Designing a minibinder against a fructose-family PTS IIA component

The target is the PTS system IIA component, Fru family, from Calditrichota, possibly a single domain of it.

Target sequence: MQLTDLLTEKHILIPLKCKTRDECIKELIGAIEKEGLIADPAKAFEAILEREKLMTTGVGNGIAIPHCKHSSCPNFAVAMGVHPEGVDFDSIDKKKVHLVFLLVGPENNPSLHIKLLSRISRLMSNEELREQLMECSSPEEAHELLKEEESYYFELE

Starting binder: MKRRIRRRLRRMRRRLKRKIKNNLFDIKIIMIIMLDFEQLEKNKGVSEEELEKAMKQIEEAFDELEER

Predicted structure:
């Protein structure tokens, strides 16, 4: 299963309209909710905030990966958004976050959670890709960039 | 079974500490994944088989990081 199979054009928000971390998480949950993939969006939001309290997912390079494992999220789903001006996620490098990925899914498959988080991280370690995503004018453009990069570094078998 | 997993986690933390100066972004991702795994390991709702599969994924991610 590829990351870009879950992170569809409908789950990509350009631009994010949020002003705060919590608003950005809600905005991204909304994109997944519209596809019927979250059983209880309020509980998913609470779970994500509880996870953020343990350790920020603002991991540096303008990236944050808010996520949760919760029974209200019986299906794996990924969303992302581009925030041109940046939002405060209390990142480890003290910089604002411009690219936010949301990952939700069930508690009973932690290996897939890890695989998806690692895949996002690997893709986002590419500075050129981050810069290209910041310049995208549409979700379709961003999806194609991510799909091409994922297929280039990771092969399906 | 869980004692073996905790020993592997401790070894991973020592490897991570030695790498922290090289790439904070990738190291932070591994730290996030390890924290998430530790929370799951405390919950009894996940089978030992799934915990082992998850631990192998963490080890593979860190091995890949070391090769870069």
């Amino acid at each position: 299963m590829q990351l870009t199979d879950l992170l569809t054009e409908k789950h990509i928000l350009i631009p994010l309209k949020c002003k705060t971390r919590d608003e950005c998480i809600k905005e991204l949950i909304g994109a997944i909710e519209k596809e019927g993939l979250i059983a209880d969006p309020a509980k998913a939001f609470e779970a994500i905030l509880e996870r953020e309290k343990l350790m920020t997912t603002g991991v540096g390079n303008g990236i944050a990966i808010p996520h949760c494992k919760h029974s209200s999220c019986p299906n794996f789903a990924v969303a992302m958004g581009v925030h041109p001006e940046g939002v405060d996620f209390d990142s480890i490098d003290k910089k604002k976050v411009h690219l936010v990925f949301l990952l939700v899914g069930p508690e009973n498959n932690p290996s897939l959670h890890i695989k998806l988080l690692s895949r996002i991280s690997r893709l986002m370690s590419n500075e050129e890709l981050r810069e290209q995503l910041m310049e995208c004018s549409s979700p379709e453009e961003a999806h194609e960039l991510l799909k091409e990069e994922e297929s280039y570094y990771f092969e399906l078998e | 079974m869980k004692r073996r997993i905790r020993r592997r986690l401790r070894r991973m933390r020592r490897r991570l500490k030695r790498k922290i100066k090289n790439n904070l972004f990738d190291i932070k991702i591994i730290m996030i994944i390890m924290l998430d795994f530790e929370q799951l390991e405390k919950n009894k709702g996940v089978s030992e088989e799934e915990l082992e599969k998850a631990m192998k994924q963490i080890e593979e991610a860190f091995d890949e990081l070391e090769e870069r």

Nothing here has been measured: all structures and effects on binding are model predictions.

What happens when the binder receives F25N in its second helix and E50Y in its third?

Result: Predicted affinity is much lower than for the starting baseline. Binder Phe25 lies against target Val59, Gly60, Asn61, Ile63, Ser121, Met124 and Ser125, while binder Glu50 touches target Pro110. The variant cannot be placed reliably. Small, polar asparagine probably covers Phe25's patch poorly, though either substitution could be responsible.

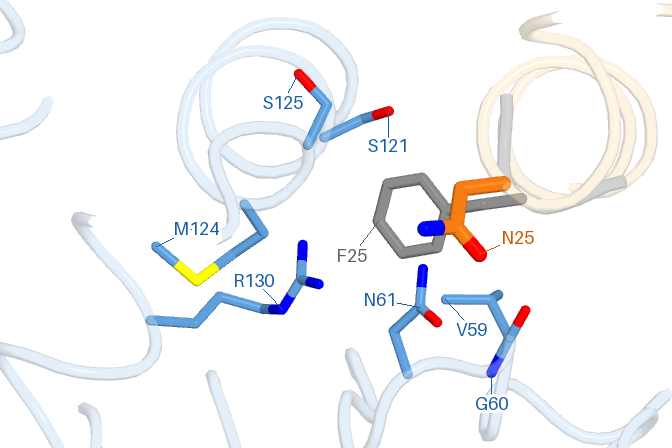
F25N near target Val59, Ser121 and Met124, with the old side chain gray, the new one orange and target residues blue. Only one of the repeated predictions is pictured each time, with dashes for its possible hydrogen bonds; only those that persist from model to model count as bonds in the text.

How does K28R, in the second helix, fare together with E50K?

Result: The pair is predicted to be deleterious. Binder Lys28 rests against target Met55, Val59 and Ile92. Arginine keeps its charge with a bulkier tip, while E50K reverses a charge. With the variant's position uncertain, the cause stays open.

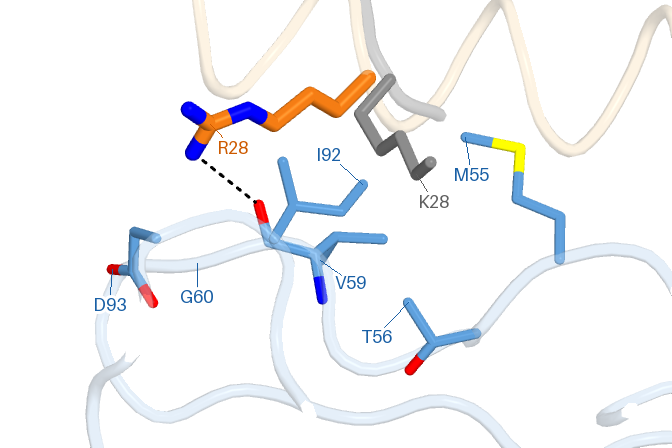
K28R near target Met55, Val59 and Ile92.

What follows from L35A in the second helix and R68N at the binder's end?

Result: The predicted effect is neutral, and the baseline stays. Ala35 keeps target Leu54 but loses Met55, which binder Ile32 now touches. Asn68 removes a positive charge near target Arg122 but finds no lasting partner. These changes may be minor, or may cancel.

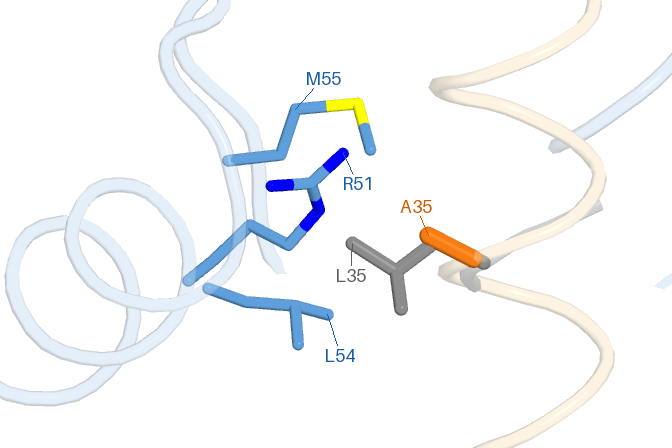
L35A beside target Arg51, Leu54 and Met55.

What do D36R in the second helix and E64Y in the third do?

Result: They are expected to hurt badly. Binder Asp36 forms a salt bridge with target Arg51 and a hydrogen bond with His67; binder Glu64 pairs with target Arg122. No reliable placement emerges for the variant, plausibly because both acids are gone and a positive charge is introduced near Arg51.

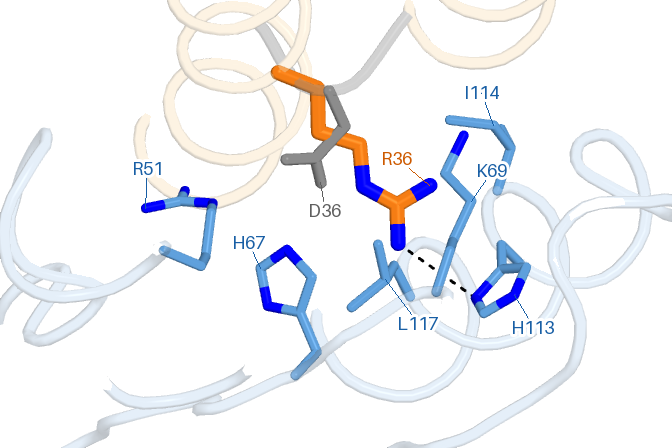
D36R near target Arg51, His67 and Lys69.

What if the second helix takes I29T and L35Y?

Result: The modelled interface deteriorates sharply, leaving no dependable geometry. In the baseline, binder Ile29 meets target Val59 and Ser121, and binder Leu35 meets target Leu54 and Met55. Threonine offers less nonpolar surface and tyrosine may crowd its neighbors, but their effects cannot be separated.

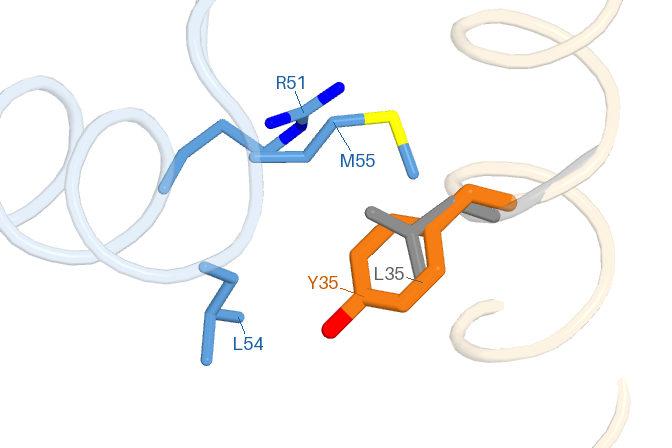
L35Y beside target Arg51, Leu54 and Met55.

How does the binder respond to D36G with E50D?

Result: Predicted affinity is far lower, and the binding arrangement is unresolved. Glycine removes the side chain that engages target Arg51 and His67, and tends to weaken helices. That seems the likelier cause, although shortening the acid beside target Pro110 may contribute.

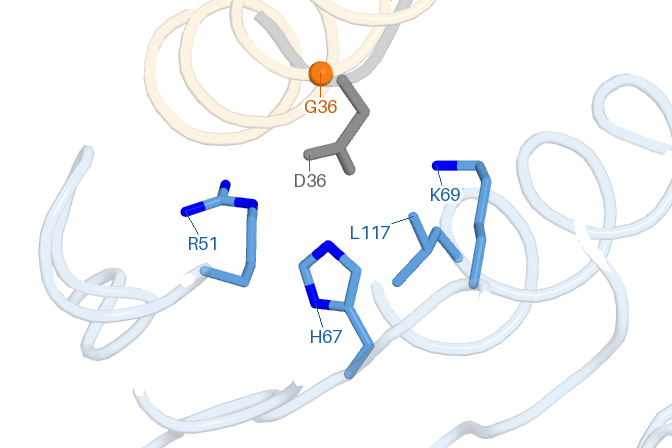
D36G near target Arg51 and His67, with the variant overlaid on the earlier design's pose.

What does F25R do alone?

Result: It is predicted to be deleterious. The model no longer settles on a placement, suggesting that a flexible, charged chain substitutes poorly for a flat ring against target Val59, Ile63 and Met124.

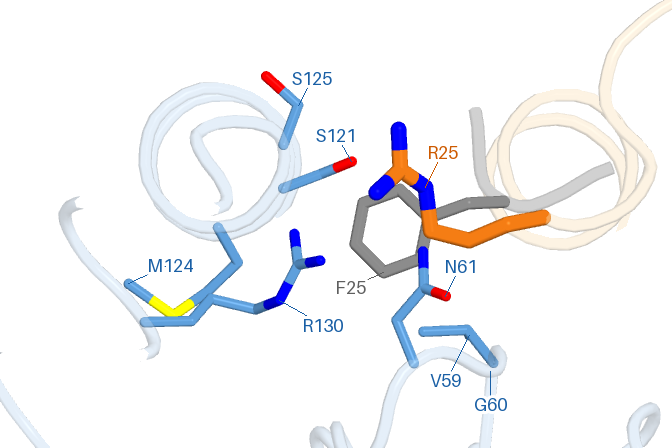
F25R near target Val59, Asn61 and Met124.

And E50R by itself?

Result: This substitution is expected to hurt, and it leaves the complex uncertain. Binder Glu50's contact with target Pro110 does not explain why. Losing an acid from an arginine-rich binder could matter, but this is conjecture, and the earlier variant containing charge-preserving E50D also fares poorly.

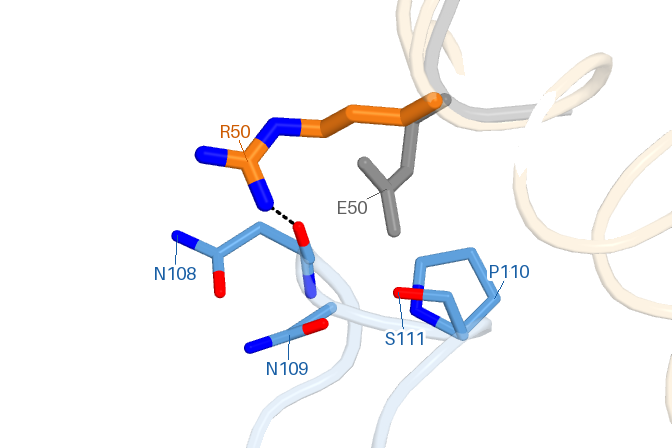
E50R near target Asn109, Pro110 and Ser111.

What comes of F25Y with I33L, both in the second helix?

Result: Predicted affinity is higher, and this variant becomes the baseline. Tyr25 retains the phenylalanine's contacts and adds a hydrogen bond to the backbone of target Ser121. Leu33 touches target Ile114 and Leu117, as isoleucine does. Binder Lys28 gains target Thr56, while binder Asp36 loses close packing with target Arg51 but keeps the salt bridge. The new hydrogen bond is a plausible benefit, as is leucine's greater helix preference; neither is isolated.

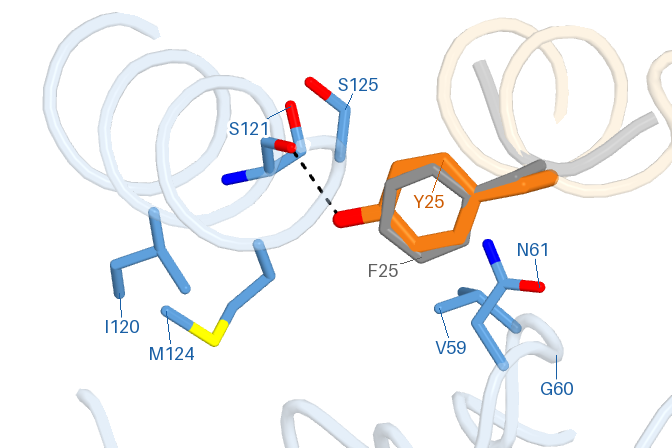
F25Y near target Val59, Ser121 and Met124.

From this baseline, what do Y25L and L33V do?

Result: The modelled interface deteriorates, and no trustworthy placement remains. Leucine lacks the ring and hydroxyl that Tyr25 presents to target Ser121, while valine has less reach toward target Ile114 and Leu117. Hydrophobicity alone is apparently insufficient.

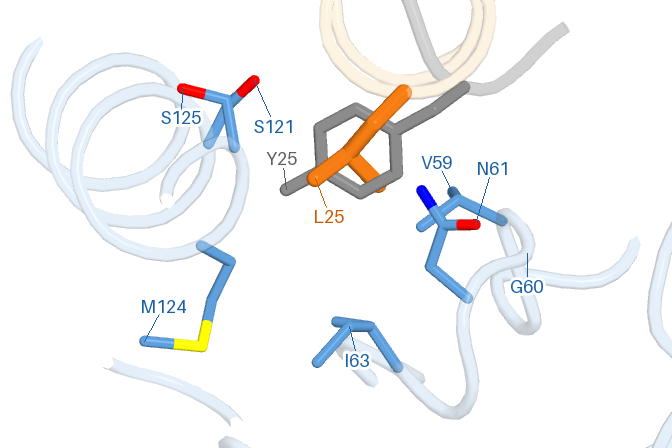
Y25L near target Val59, Ile63 and Ser121.

What about L33D with D36S?

Result: The combination is predicted to be strongly deleterious, with no clear bound geometry. Asp33 brings charge to a position facing nonpolar target Ile114 and Leu117, and Ser36 cannot form a salt bridge with target Arg51. Either could account for the loss.

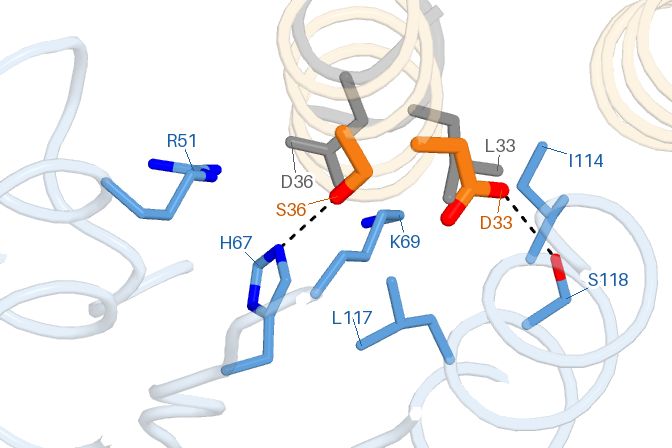
D36S and L33D near target Arg51, His67, Ile114 and Leu117.

How does L40F, late in the second helix, affect the complex?

Result: Predicted affinity is much higher, and Phe40 joins the baseline. Where leucine touches target Lys69 and Pro110, phenylalanine also reaches Glu107, Asn109 and His113. Binder Asp36 now contacts and hydrogen-bonds to target His113, and binder Leu35 gains target Arg51, although binder Gln39 loses target Leu54. The broader ring probably fills space that leucine leaves open and helps seat the helix.

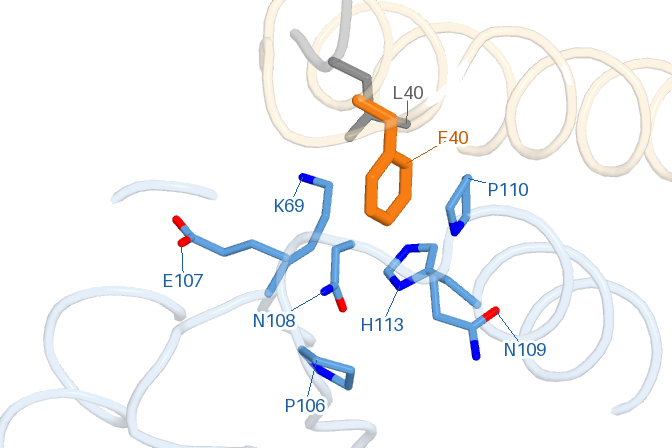
L40F among target Lys69, Glu107, Asn109, Pro110 and His113.

What is the effect of Y25H with R68L?

Result: The pair is expected to hurt. His25 hydrogen-bonds to the backbone of target Val59 and touches Gly60, Asn61 and Asp93, but gives up Ile63, Ser121, Met124 and Ser125. Leu68 still touches target Arg122 but lacks the hydrogen bond that Arg68 makes with target Ser125 in this baseline. Binder Leu24 gains target Ile92, apparently too little to compensate.

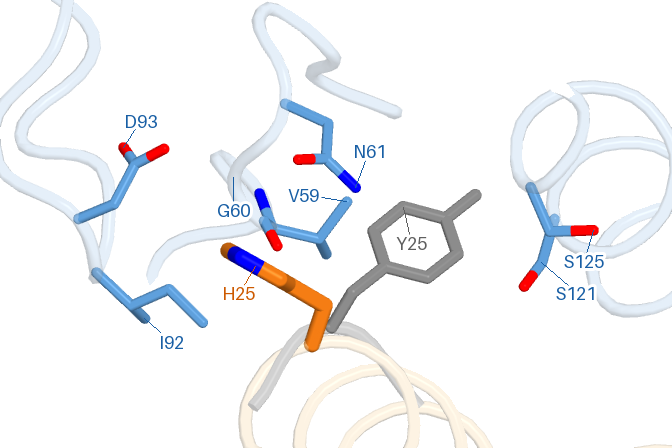
Y25H near target Val59, Asn61, Asp93 and Ser121.

What happens with Y25L and I29F, which move the aromatic ring one helical turn?

Result: Predicted affinity is lower. Leu25 leaves tyrosine's patch for target Ile92. Phe29 keeps target Ser121 and gains Leu117 and Ser118 but loses Val59, and binder Lys28 loses target Met55. A ring at position 29 does not seem to replace one at 25.

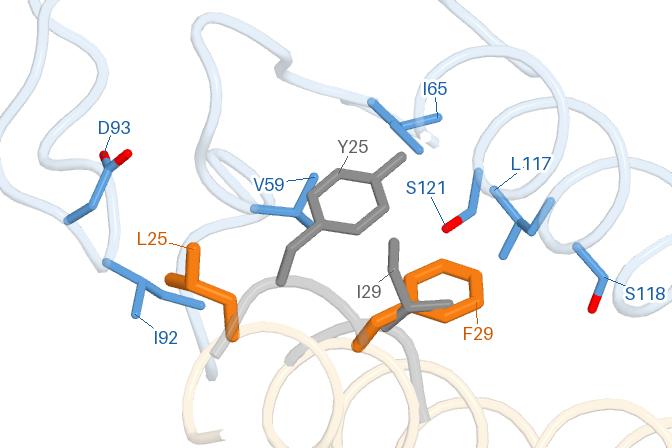
Y25L and I29F near target Val59, Ile92, Leu117 and Ser121.

How does M31R in the second helix compare with the baseline?

Result: It is predicted to be neutral and is not carried forward. Both side chains touch target Met55. Arginine's nonpolar stem can presumably stand in for methionine while its charge faces solvent.

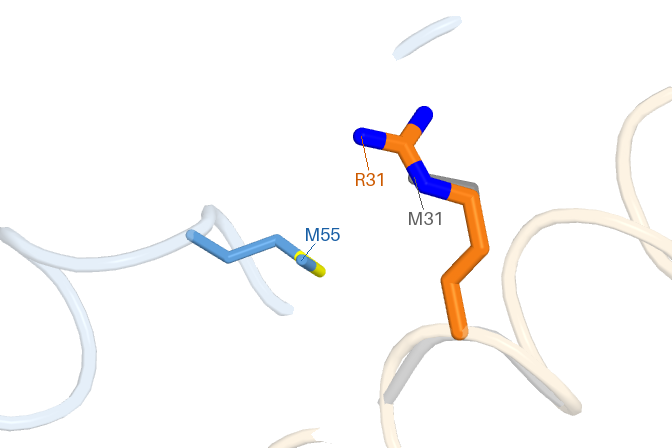
M31R beside target Met55.

What do V46I, in the loop before the third helix, and Q57A, within that helix, accomplish?

Result: The modelled interface improves, and both are kept. Ile46 meets target Asn108 and Pro110, as valine does, but offers more nonpolar surface. Ala57 retains glutamine's contact with target Lys115 and adds Ile114. A small, helix-favoring residue may allow a closer fit, though neither substitution is tested alone.

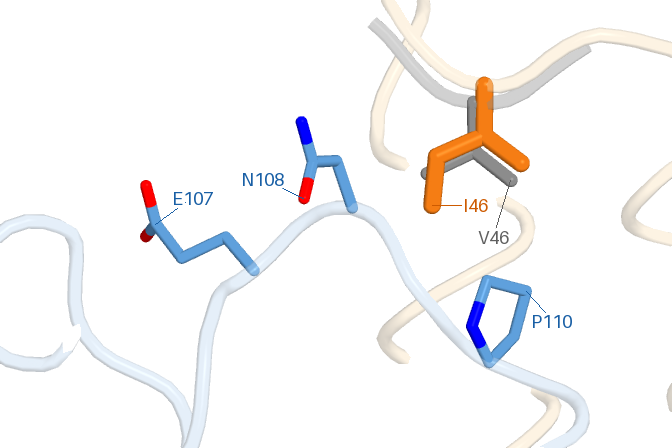
V46I near target Glu107, Asn108 and Pro110.

This variant is the best overall. It carries F25Y, I33L, L40F, V46I and Q57A, has a confidently modelled interface, and has far higher predicted affinity than the start.

Final binder: MKRRIRRRLRRMRRRLKRKIKNNLYDIKIIMILMLDFEQFEKNKGISEEELEKAMKAIEEAFDELEER

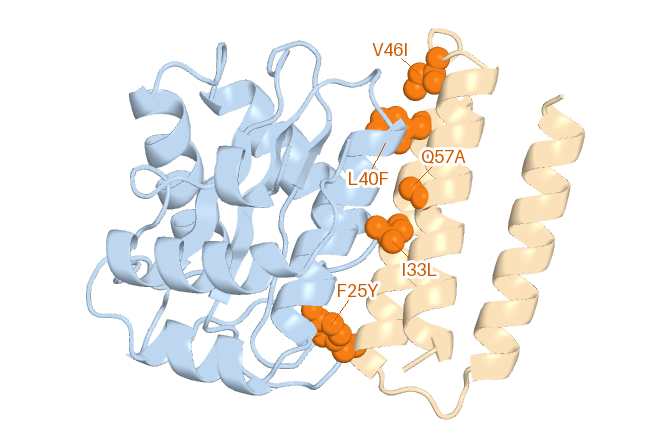
The final complex, with the target pale blue, the binder pale orange and side chains that differ from the start as orange spheres.

The predictions favor two aromatic anchors on the binder's second helix: Tyr25, covering target Val59, Ile63 and Met124 and bonding to the Ser121 backbone, and Phe40, between target Lys69, Pro110 and His113. Between them, they favor aliphatic residues at binder positions 29 and 33, facing target Val59, Ile114 and Leu117, and Asp36 against target Arg51, His67 and His113. Further along the binder, the preferred design has Ile46 and Glu50 at target Pro110, a small Ala57 at target Ile114, and Glu64 paired with target Arg122. Binder position 31 tolerates arginine.

The clearest things to avoid are arginine at binder positions 25 and 50, each predicted to hurt alone. Evidence from paired substitutions also argues against small or non-aromatic residues at 25, polar or charged ones at 29 and 33, and removing Asp36.